The target is acetolactate synthase from a Nitrososphaerales archaeon, possibly a single domain of it.

Target sequence: MAVTQISVFVENKPGRFAEISTRLERAKVKTLAFCIADAGDFGIIRLVVNRPELATKALKGFAESSIHVIATSITKKFSVSKIAVLLRSKKINIDYAYTSTKPIGGNPTLILRVDDIARTEKALKEKGAKVLVQEDLS

Starting nanobody binder, numbered sequentially along the chain: QVKLEESGGGLVQAGGSLRLSCAASGSTSLLYSMGWFRQAPGKEREFVADIRKDGESTYYADSVKGRFTIYRDNYKNTVYLQMNSLKPEDTAVYYCNAIDGKRDKPYWGQGTQVTVSS

Predicted starting complex, target first:
């Protein structure tokens, strides 16, 4: 299964990330990667977690949505720049990216939002890059 | 790029019913979900219900389960909230919400007042 990102849309007020983090902790959900983006009138908290269905239930007090993202290992052979050059050569646009908070399976992990998950996954795997699936996140 | 218009609010006696409507216009084909939040005076806005674009995956706050029903007409790009067995504590401004998950864009309506008298 492709990796799920949960996007939480919050007012620009103090304490919203603390509330989200607390809800996930109470639900026994581990956050493997996140970023916080400022969209002007509102904030976006993007989360990659081990249990996305459980996280969605825990976060129902917020406006939220789920999408698929690419998660790929950062290694000596596949640095961030090498991954970016590869995707450019395939004309794959990266809308945004962030990294895991800790190594997954021994490696830092790059999270990529792209328009075409299947094509991006194929391009990475053809060059021997490790692409994670949701089941790898535990 | 998405505009939401709520209607159907009003004054109703406890035990009564109302149906809220929220019509979406604009670039609506990619909406992940539509739903309702409410805000009573002096309280934080709270989730009420939402429905995903499949028209069948529904979610409700515990305080409204069994009394409220959300449903969607995809031809009209309209979501409805049937509110039965209304209580004074349901008094609030009800806001329609829609989310374009692909563009990370939430949309909010202007709100419609629901007042439940004893």
């Amino acid at each position: 299964m492709a990796v799920t990102q949960i996007s939480v849309f919050v007012e620009n007020k103090p304490g919203r990330f603390a509330e989200i983090s607390t809800r996930l902790e109470r639900a026994k959900v581990k956050t493997l990667a996140f970023c916080i983006a400022d969209a002007g009138d509102f904030g976006i908290i993007r989360l990659v977690v081990n249990r996305p269905e459980l996280a969605t239930k825990a976060l129902k007090g917020f406006a939220e949505s789920s999408i698929h993202v690419i998660a790929t290992s950062i290694t000596k052979k596949f640095s961030v720049s090498k991954i970016a050059v590869l995707l450019r050569s395939k004309k794959i646009n990266i809308d945004y990216a962030y990294t895991s908070t800790k190594p997954i399976g021994g490696n830092p992990t790059l999270i990529l939002r792209v328009d075409d998950i299947a094509r991006t996954e194929k391009a990475l795997k053809e060059k021997g890059a490790k692409v994670l699936v949701q089941e790898d996140l535990s | 790029q998405v505009k939401l218009e709520e209607s159907g609010g009003g004054l109703v006696q406890a035990g009564g019913s109302l149906r809220l409507s929220c019509a979406a216009s604009g670039s609506t084909s990619l909406l992940y979900s539509m739903g309702w939040f409410r805000q009573a005076p002096g309280k934080e806005r709270e989730f009420v219900a939402d429905i995903r674009k499949d028209g069948e995956s529904t979610y409700y706050a515990d305080s409204v389960k069994g009394r409220f029903t959300i449903y969607r007409d995809n031809y009209k790009n309209t979501v409805y909230l049937q509110m039965n067995s209304l209580k004074p504590e349901d008094t609030a401004v009800y806001y329609c919400n829609a989310i374009d998950g692909k563009r990370d864009k939430p949309y909010w309506g202007q709100g419609t007042q629901v007042t439940v008298s004893s």

Every structure and every effect on binding described here comes from computation rather than experiment.

## Y32E and Y59V

True or false: Y32E in CDR1 and Y59V in CDR2 would together cost the binder some of its predicted binding?

Prediction: True, a great deal is lost. In the starting design, binder Y32 rests against target S65, and binder Y59 against target K60. The variant cannot be placed on the target with confidence, so its contacts are unknown. Removing both aromatic rings may cost useful contact surface, but neither replacement can be blamed individually. The starting design remains the running best.

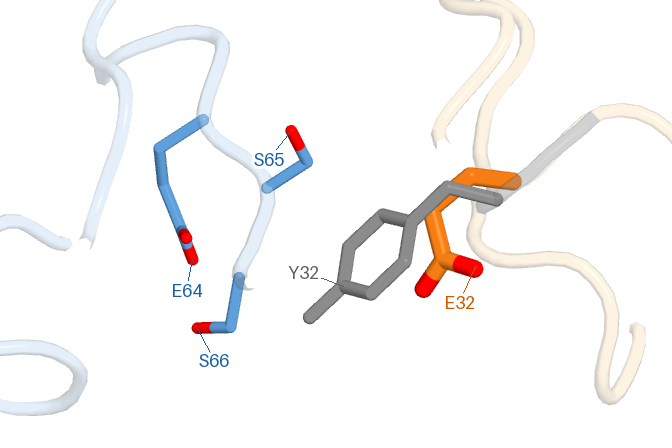
Y32E beside target E64, S65 and S66, with the old side chain in gray, the new one in orange and target residues in blue. The close-ups each come from a single predicted structure, whose polar contacts are dashed; some don't hold up in repeat predictions, and the text doesn't count them.

## P106I

What is the expected affinity change for P106I, in CDR3?

Prediction: None to speak of. Binder P106 lies against target F9 and F42, while isoleucine keeps only F9. Elsewhere, binder W108 picks up F42 and binder D104 gains a hydrogen bond to target Y96, but binder F47 loses touch with target K60. These shifts may roughly cancel. The replacement is not kept.

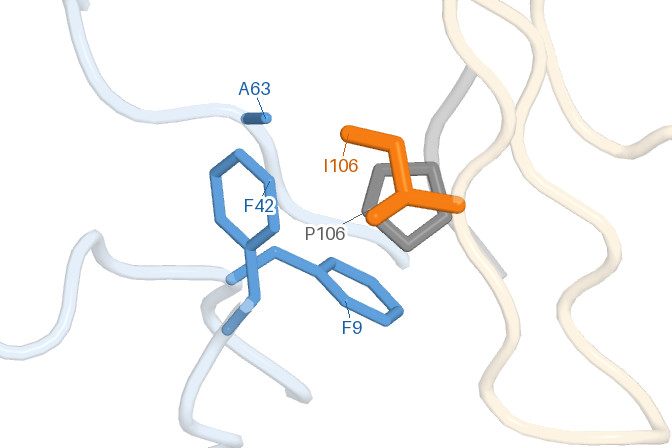
P106I with target F9, F42 and A63.

## K102R

May I ask whether K102R, in CDR3, is bad news for predicted binding?

Prediction: Yes, it's bad news. Binder K102 only grazes target R113, and the variant has no dependable modelled position. Arginine keeps the positive charge but ends in a bulkier group, which might be harder to accommodate near another arginine. So faint an original contact does little to explain the decline, however. K102 stays.

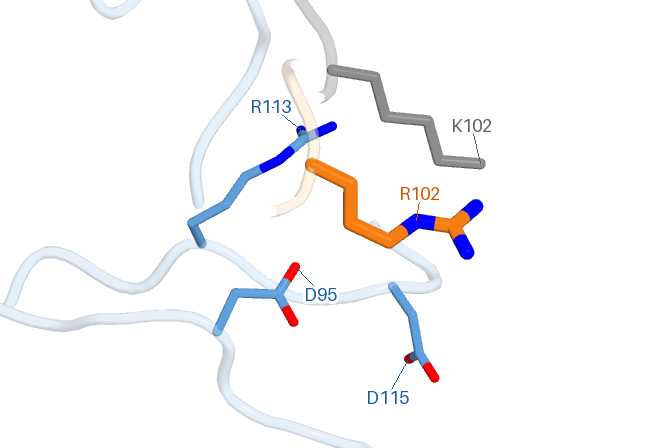
K102R with target D95, R113 and D115.

## P106M

Pick the right word for the predicted binding of the P106M variant: stronger or weaker?

Prediction: Weaker. Methionine could in principle suit target F9 and F42, the aromatic neighbours of binder P106, yet no reliable complex emerges. Since isoleucine was tolerated, proline is not indispensable in this design; perhaps a long, flexible side chain fits less well than a compact one. P106 stays.

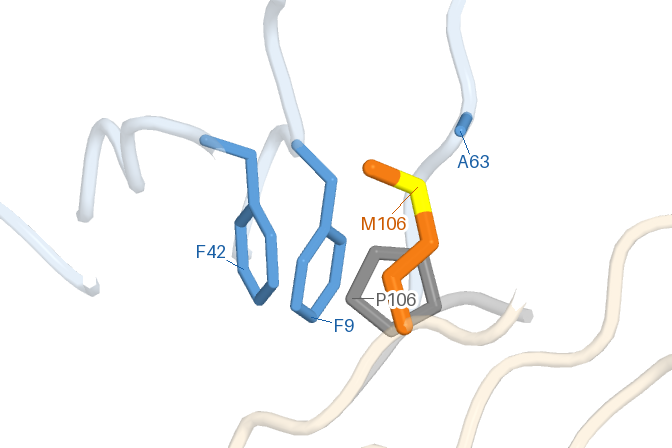
P106M with target F9, F42 and A63.

## Y32R and I99N

Is predicted binding lost with Y32R in CDR1 and I99N in CDR3?

Prediction: Yes, it declines sharply. Binder Y32 meets target S65, and binder I99 sits against target F9, A63 and E64. The variant's placement is too uncertain to give new contacts. Polar asparagine is plausibly a poor partner for the F9 ring, though its effect cannot be separated from that of the arginine. Both replacements are dropped.

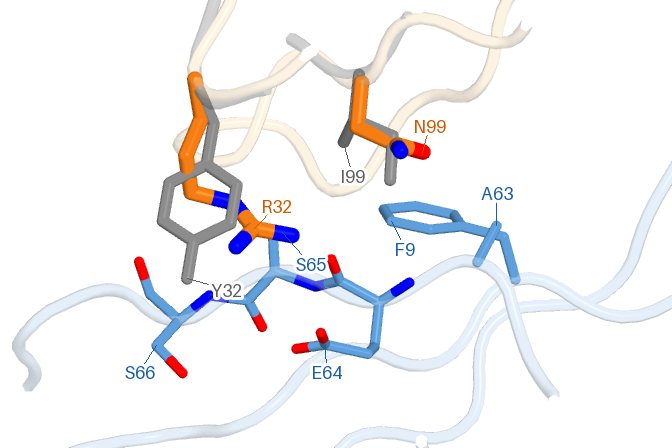
I99N and Y32R laid onto the earlier design's pose, with target F9, A63, E64, S65 and S66.

## Y59T and G101Y

True or false: Y59T in CDR2 and G101Y in CDR3 would cost the binder some of its expected binding?

Prediction: True, and the loss is large. Binder Y59 leans on target K60, while binder G101 just brushes target S65 and I67. The variant finds no convincing position on the target. Threonine may be too short to cover the lysine, or a tyrosine ring may crowd the space beside the glycine. The starting design is still the running best.

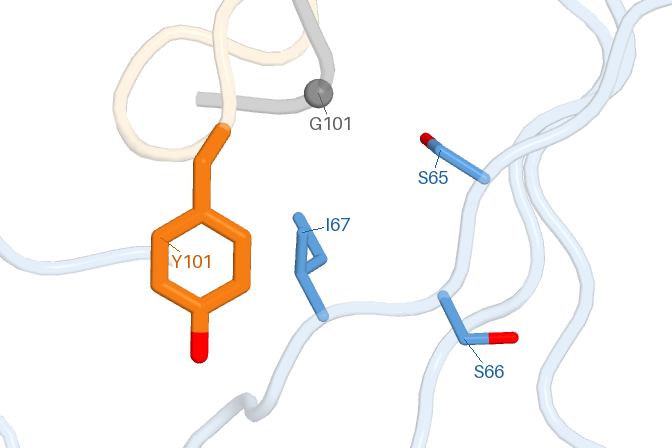
G101Y with target S65, S66 and I67.

## G101Q and D104E

What is the expected affinity change for the variant with G101Q and D104E, both in CDR3?

Prediction: An increase. Where glycine hardly reached the target, binder Q101 hydrogen-bonds to the backbone of target S66 and lies against S66 and I67.

Binder D104 touched target F9 and I44 and formed a salt bridge with R46. E104 gives up I44 but keeps the others, adding a salt bridge to target R113, hydrogen bonds to Q5, S7 and Y96, and packing against S7 and Y96. Glutamate is one carbon longer, which seems to carry the same negative charge deeper among these polar and positive strand residues. The backbone of binder K102 also gains a hydrogen bond to target R113.

Both replacements add contacts, and the credit belongs to the pair. This variant becomes the running best.

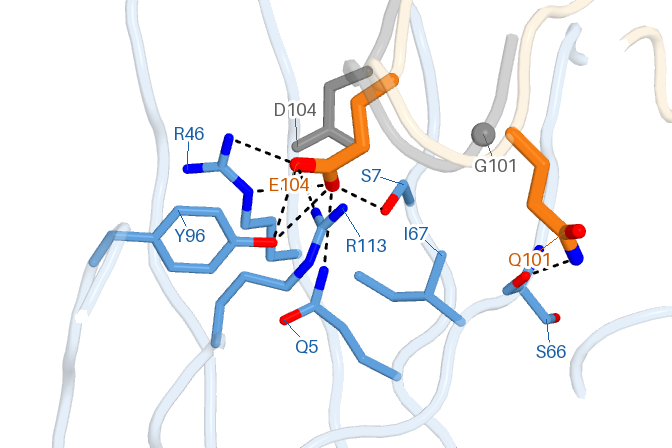
D104E and G101Q with target Q5, S7, R46, S66, I67, Y96 and R113.

## L30S and P106Q

Would you mind telling me whether L30S in CDR1, combined with P106Q in CDR3, is bad news for predicted binding?

Prediction: Yes, very bad news. Binder L30 has no lasting contact with the target, whereas P106 nestles against target F9 and F42. With no trustworthy model of the variant's complex, a polar amide beside those rings is the likelier suspect, although an indirect effect of L30S remains possible. Neither is kept.

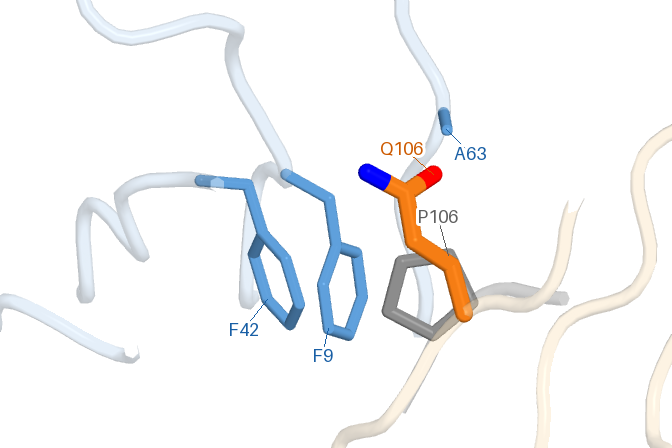
P106Q with target F9, F42 and A63.

## Y32K and E104V

With Y32K in CDR1 and E104V in CDR3, which word fits the predicted binding: stronger or weaker?

Prediction: Weaker, by a wide margin. The variant cannot be positioned reliably, but valine's side chain can form neither the salt bridges of binder E104 to target R46 and R113 nor its hydrogen bonds. That is a plausible cause, though the binder also loses the ring that meets target S65. The running best is unchanged.

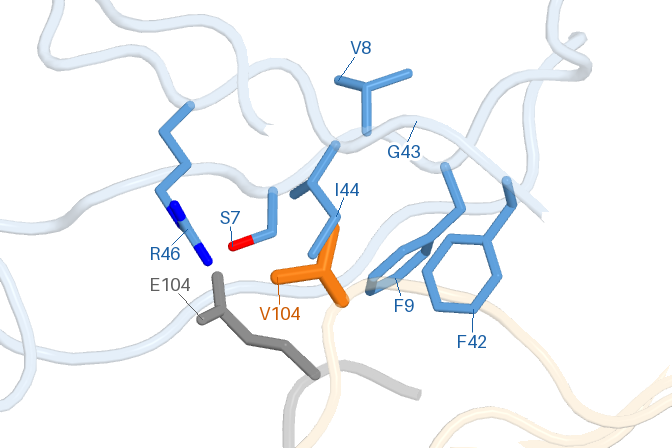
E104V laid onto the earlier design's pose, with target S7, V8, F9, F42, G43, I44 and R46.

## Y32R and Y59W

Is predicted binding lost with Y32R in CDR1 and Y59W in CDR2?

Prediction: Yes, it declines. Binder W59 still rests on target K60, as the tyrosine did, but R32 gives up target S65 and finds no stable partner. Binder I99 shifts from target A63 and E64 to S65, and binder F47 loses target G61. The lost contact at position 32 may matter most, although the tryptophan could contribute to these shifts. Both are discarded.

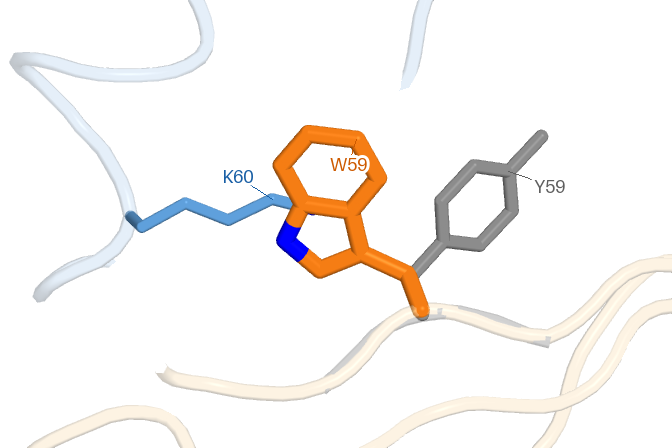
Y59W beside target K60, with the old binder laid onto the new pose.

## K105D and P106L

True or false: K105D and P106L, neighbours in CDR3, would cost the binder some of its modelled binding?

Prediction: True, binding is lost. Locally little changes: aspartate, like lysine, only skims target F9 and F42, and leucine contacts both rings as proline did. Farther away, binder F47 loses target K60, and binder E104 no longer presses against target S7. The charge reversal may be unwelcome near target D41, or leucine may alter the loop's shape; the contacts do not settle it. Neither is carried forward.

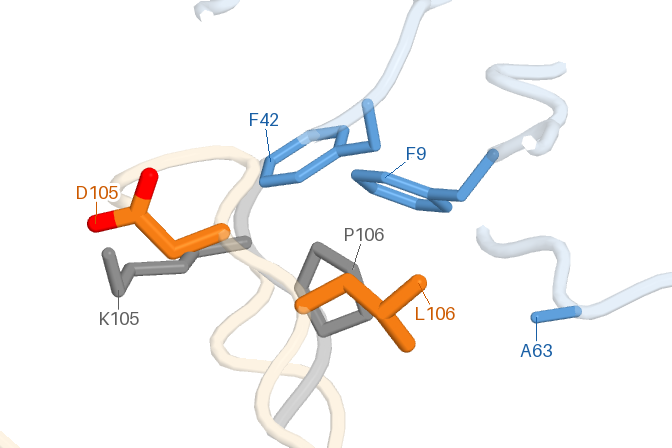
P106L and K105D with target F9, F42 and A63.

## E104Y and P106F

What affinity change is expected from E104Y and P106F, both in CDR3?

Prediction: A large decrease. Aromatic rings might seem good company for target F9 and F42, but no credible complex results. Tyrosine lacks the charge with which binder E104 pairs with target R46 and R113, and the added bulk at both positions may crowd the loop. The running best keeps E104 and P106.

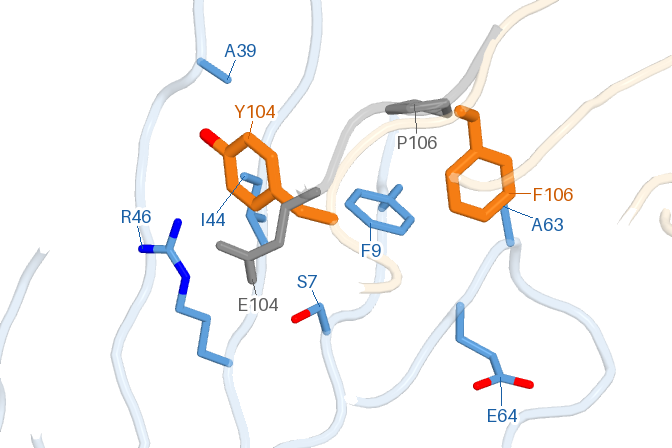
E104Y and P106F laid onto the earlier design's pose, with target S7, F9, A39, I44, R46, A63 and E64.

## Y32W

If I may ask, is Y32W, in CDR1, bad news for predicted binding?

Prediction: No, it's good news. Tryptophan lies against target S65 just as tyrosine did, and its broader ring may cover that part of the strand better. The contacts alone do not explain the gain: binder Q101 stops packing against target S66, as does E104 against target S7, and binder D50 comes close to the like-charged target E64. Still, this replacement is made alone, so it earns the credit and joins the running best.

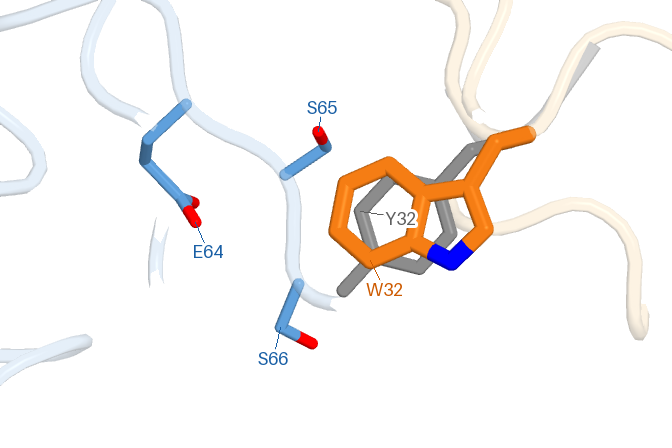
Y32W with target E64, S65 and S66.

## P106D

Choose the word for the predicted binding of the P106D variant: stronger or weaker?

Prediction: Much weaker. The variant's position on the target is unresolved. Aspartate would put a charge where binder P106 offers a nonpolar ring to target F9 and F42, and shedding water from a carboxylate with no compensating partner is usually costly. That may explain why it fares worse than the hydrophobic single replacements here. P106 stays.

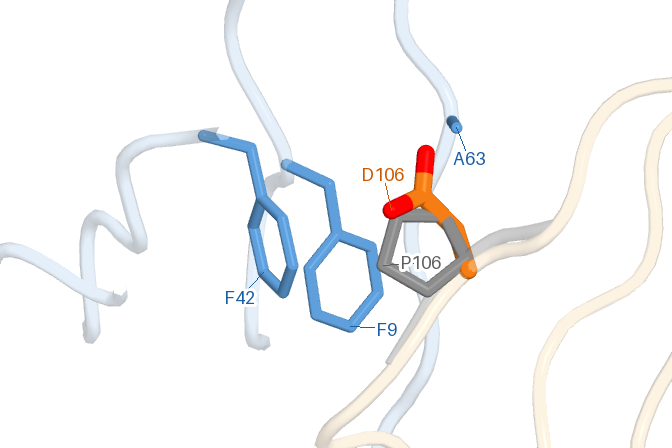
P106D laid onto the earlier design's pose, with target F9, F42 and A63.

## P106I in a new context

Is predicted binding lost with P106I, now that the binder carries W32, Q101 and E104?

Prediction: Yes, it declines. Isoleucine contacts both target F9 and F42, and binder Q101 regains its packing against target S66. However, binder D50 loses its salt bridge to target K60, while also moving away from E64. A small shift of the whole binder may be responsible. A replacement that was neutral in one design can evidently be costly in another, and P106 is retained.

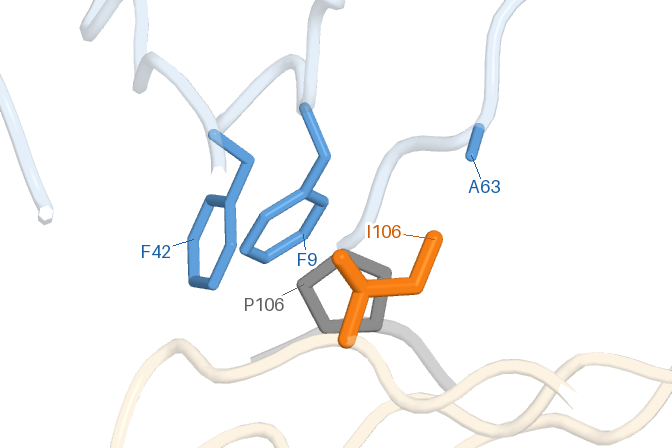
P106I with target F9, F42 and A63.

## I99V and K105R

True or false: I99V and K105R, both in CDR3, would cost the binder some of its predicted binding?

Prediction: False; it gains binding. The smaller V99 keeps the hydrophobic contact with target F9 while releasing A63 and E64. Binder K105 by now lies against target F42; R105 does too, and adds a salt bridge to target D41. Arginine's long reach and flat, charged tip suit a loop where an acid adjoins an aromatic ring. The new bridge is a plausible source of the gain, but neither replacement is tested alone. Both enter the running best.

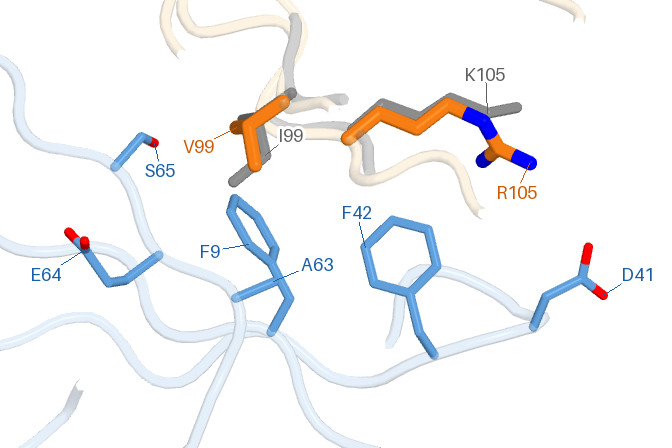
I99V and K105R with target F9, D41, F42, A63, E64 and S65.

## D50G

What is the expected affinity change for D50G, in CDR2?

Prediction: A steep decrease. Binder D50 forms a salt bridge with target K60 but also sits near the negative target E64. Glycine makes no lasting contact, removing attraction and repulsion alike. Binder W32 also loses a contact it has acquired with target S66, and binder R52 moves away from K60. The salt bridge seems to outweigh the nearby repulsion, though glycine may also loosen the binder's backbone. D50 stays.

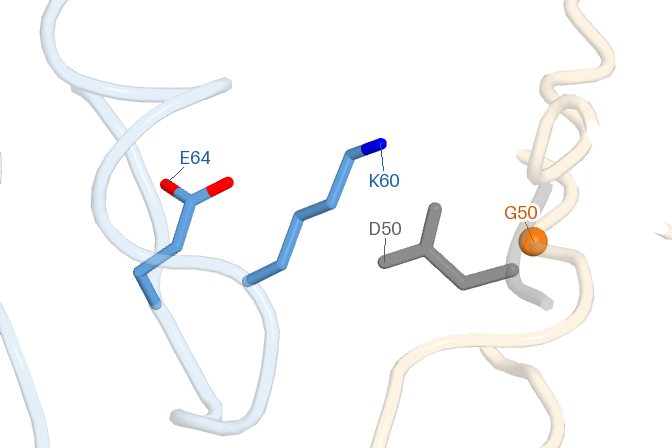
D50G with target K60 and E64.

## What this target wants

The best design overall carries Y32W, I99V, G101Q, D104E and K105R. Its interface is modelled with confidence, and its predicted binding is far better than that of the starting design.

Final sequence: QVKLEESGGGLVQAGGSLRLSCAASGSTSLLWSMGWFRQAPGKEREFVADIRKDGESTYYADSVKGRFTIYRDNYKNTVYLQMNSLKPEDTAVYYCNAVDQKRERPYWGQGTQVTVSS

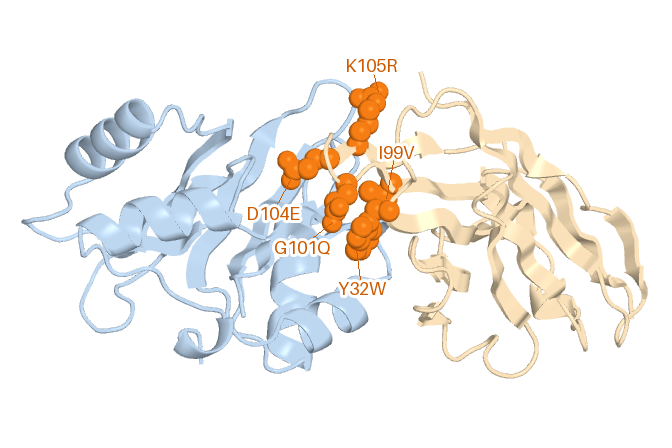
The final complex, with the target in pale blue, the binder in pale orange and side chains that differ from the start as orange spheres.

The predictions favor an interface carried largely by CDR3. Glutamate at binder position 104 reaches target R46 and R113 and hydrogen-bonds to Q5, S7 and Y96. Glutamine at 101 engages the target S66 backbone, and arginine at 105 serves both D41 and F42. Compact nonpolar residues, valine at 99 and proline at 106, cover target F9, with the proline also meeting F42. The support for the new residues at 99, 101, 104 and 105 comes from paired replacements.

Outside CDR3, the predictions favor a large aromatic at binder position 32, against target S65 and S66, and aspartate at 50 to pair with target K60. Binder Y59 and framework F47 also rest on K60, and framework F37 meets target F62.

The predictions argue against replacing binder P106, especially with aspartate, against removing the side chain of D50, and against arginine at 102. Variants with a charge at 32, a small residue at 59, asparagine at 99 or no acid at 104 also fare poorly, though each carries a second replacement that may share the blame.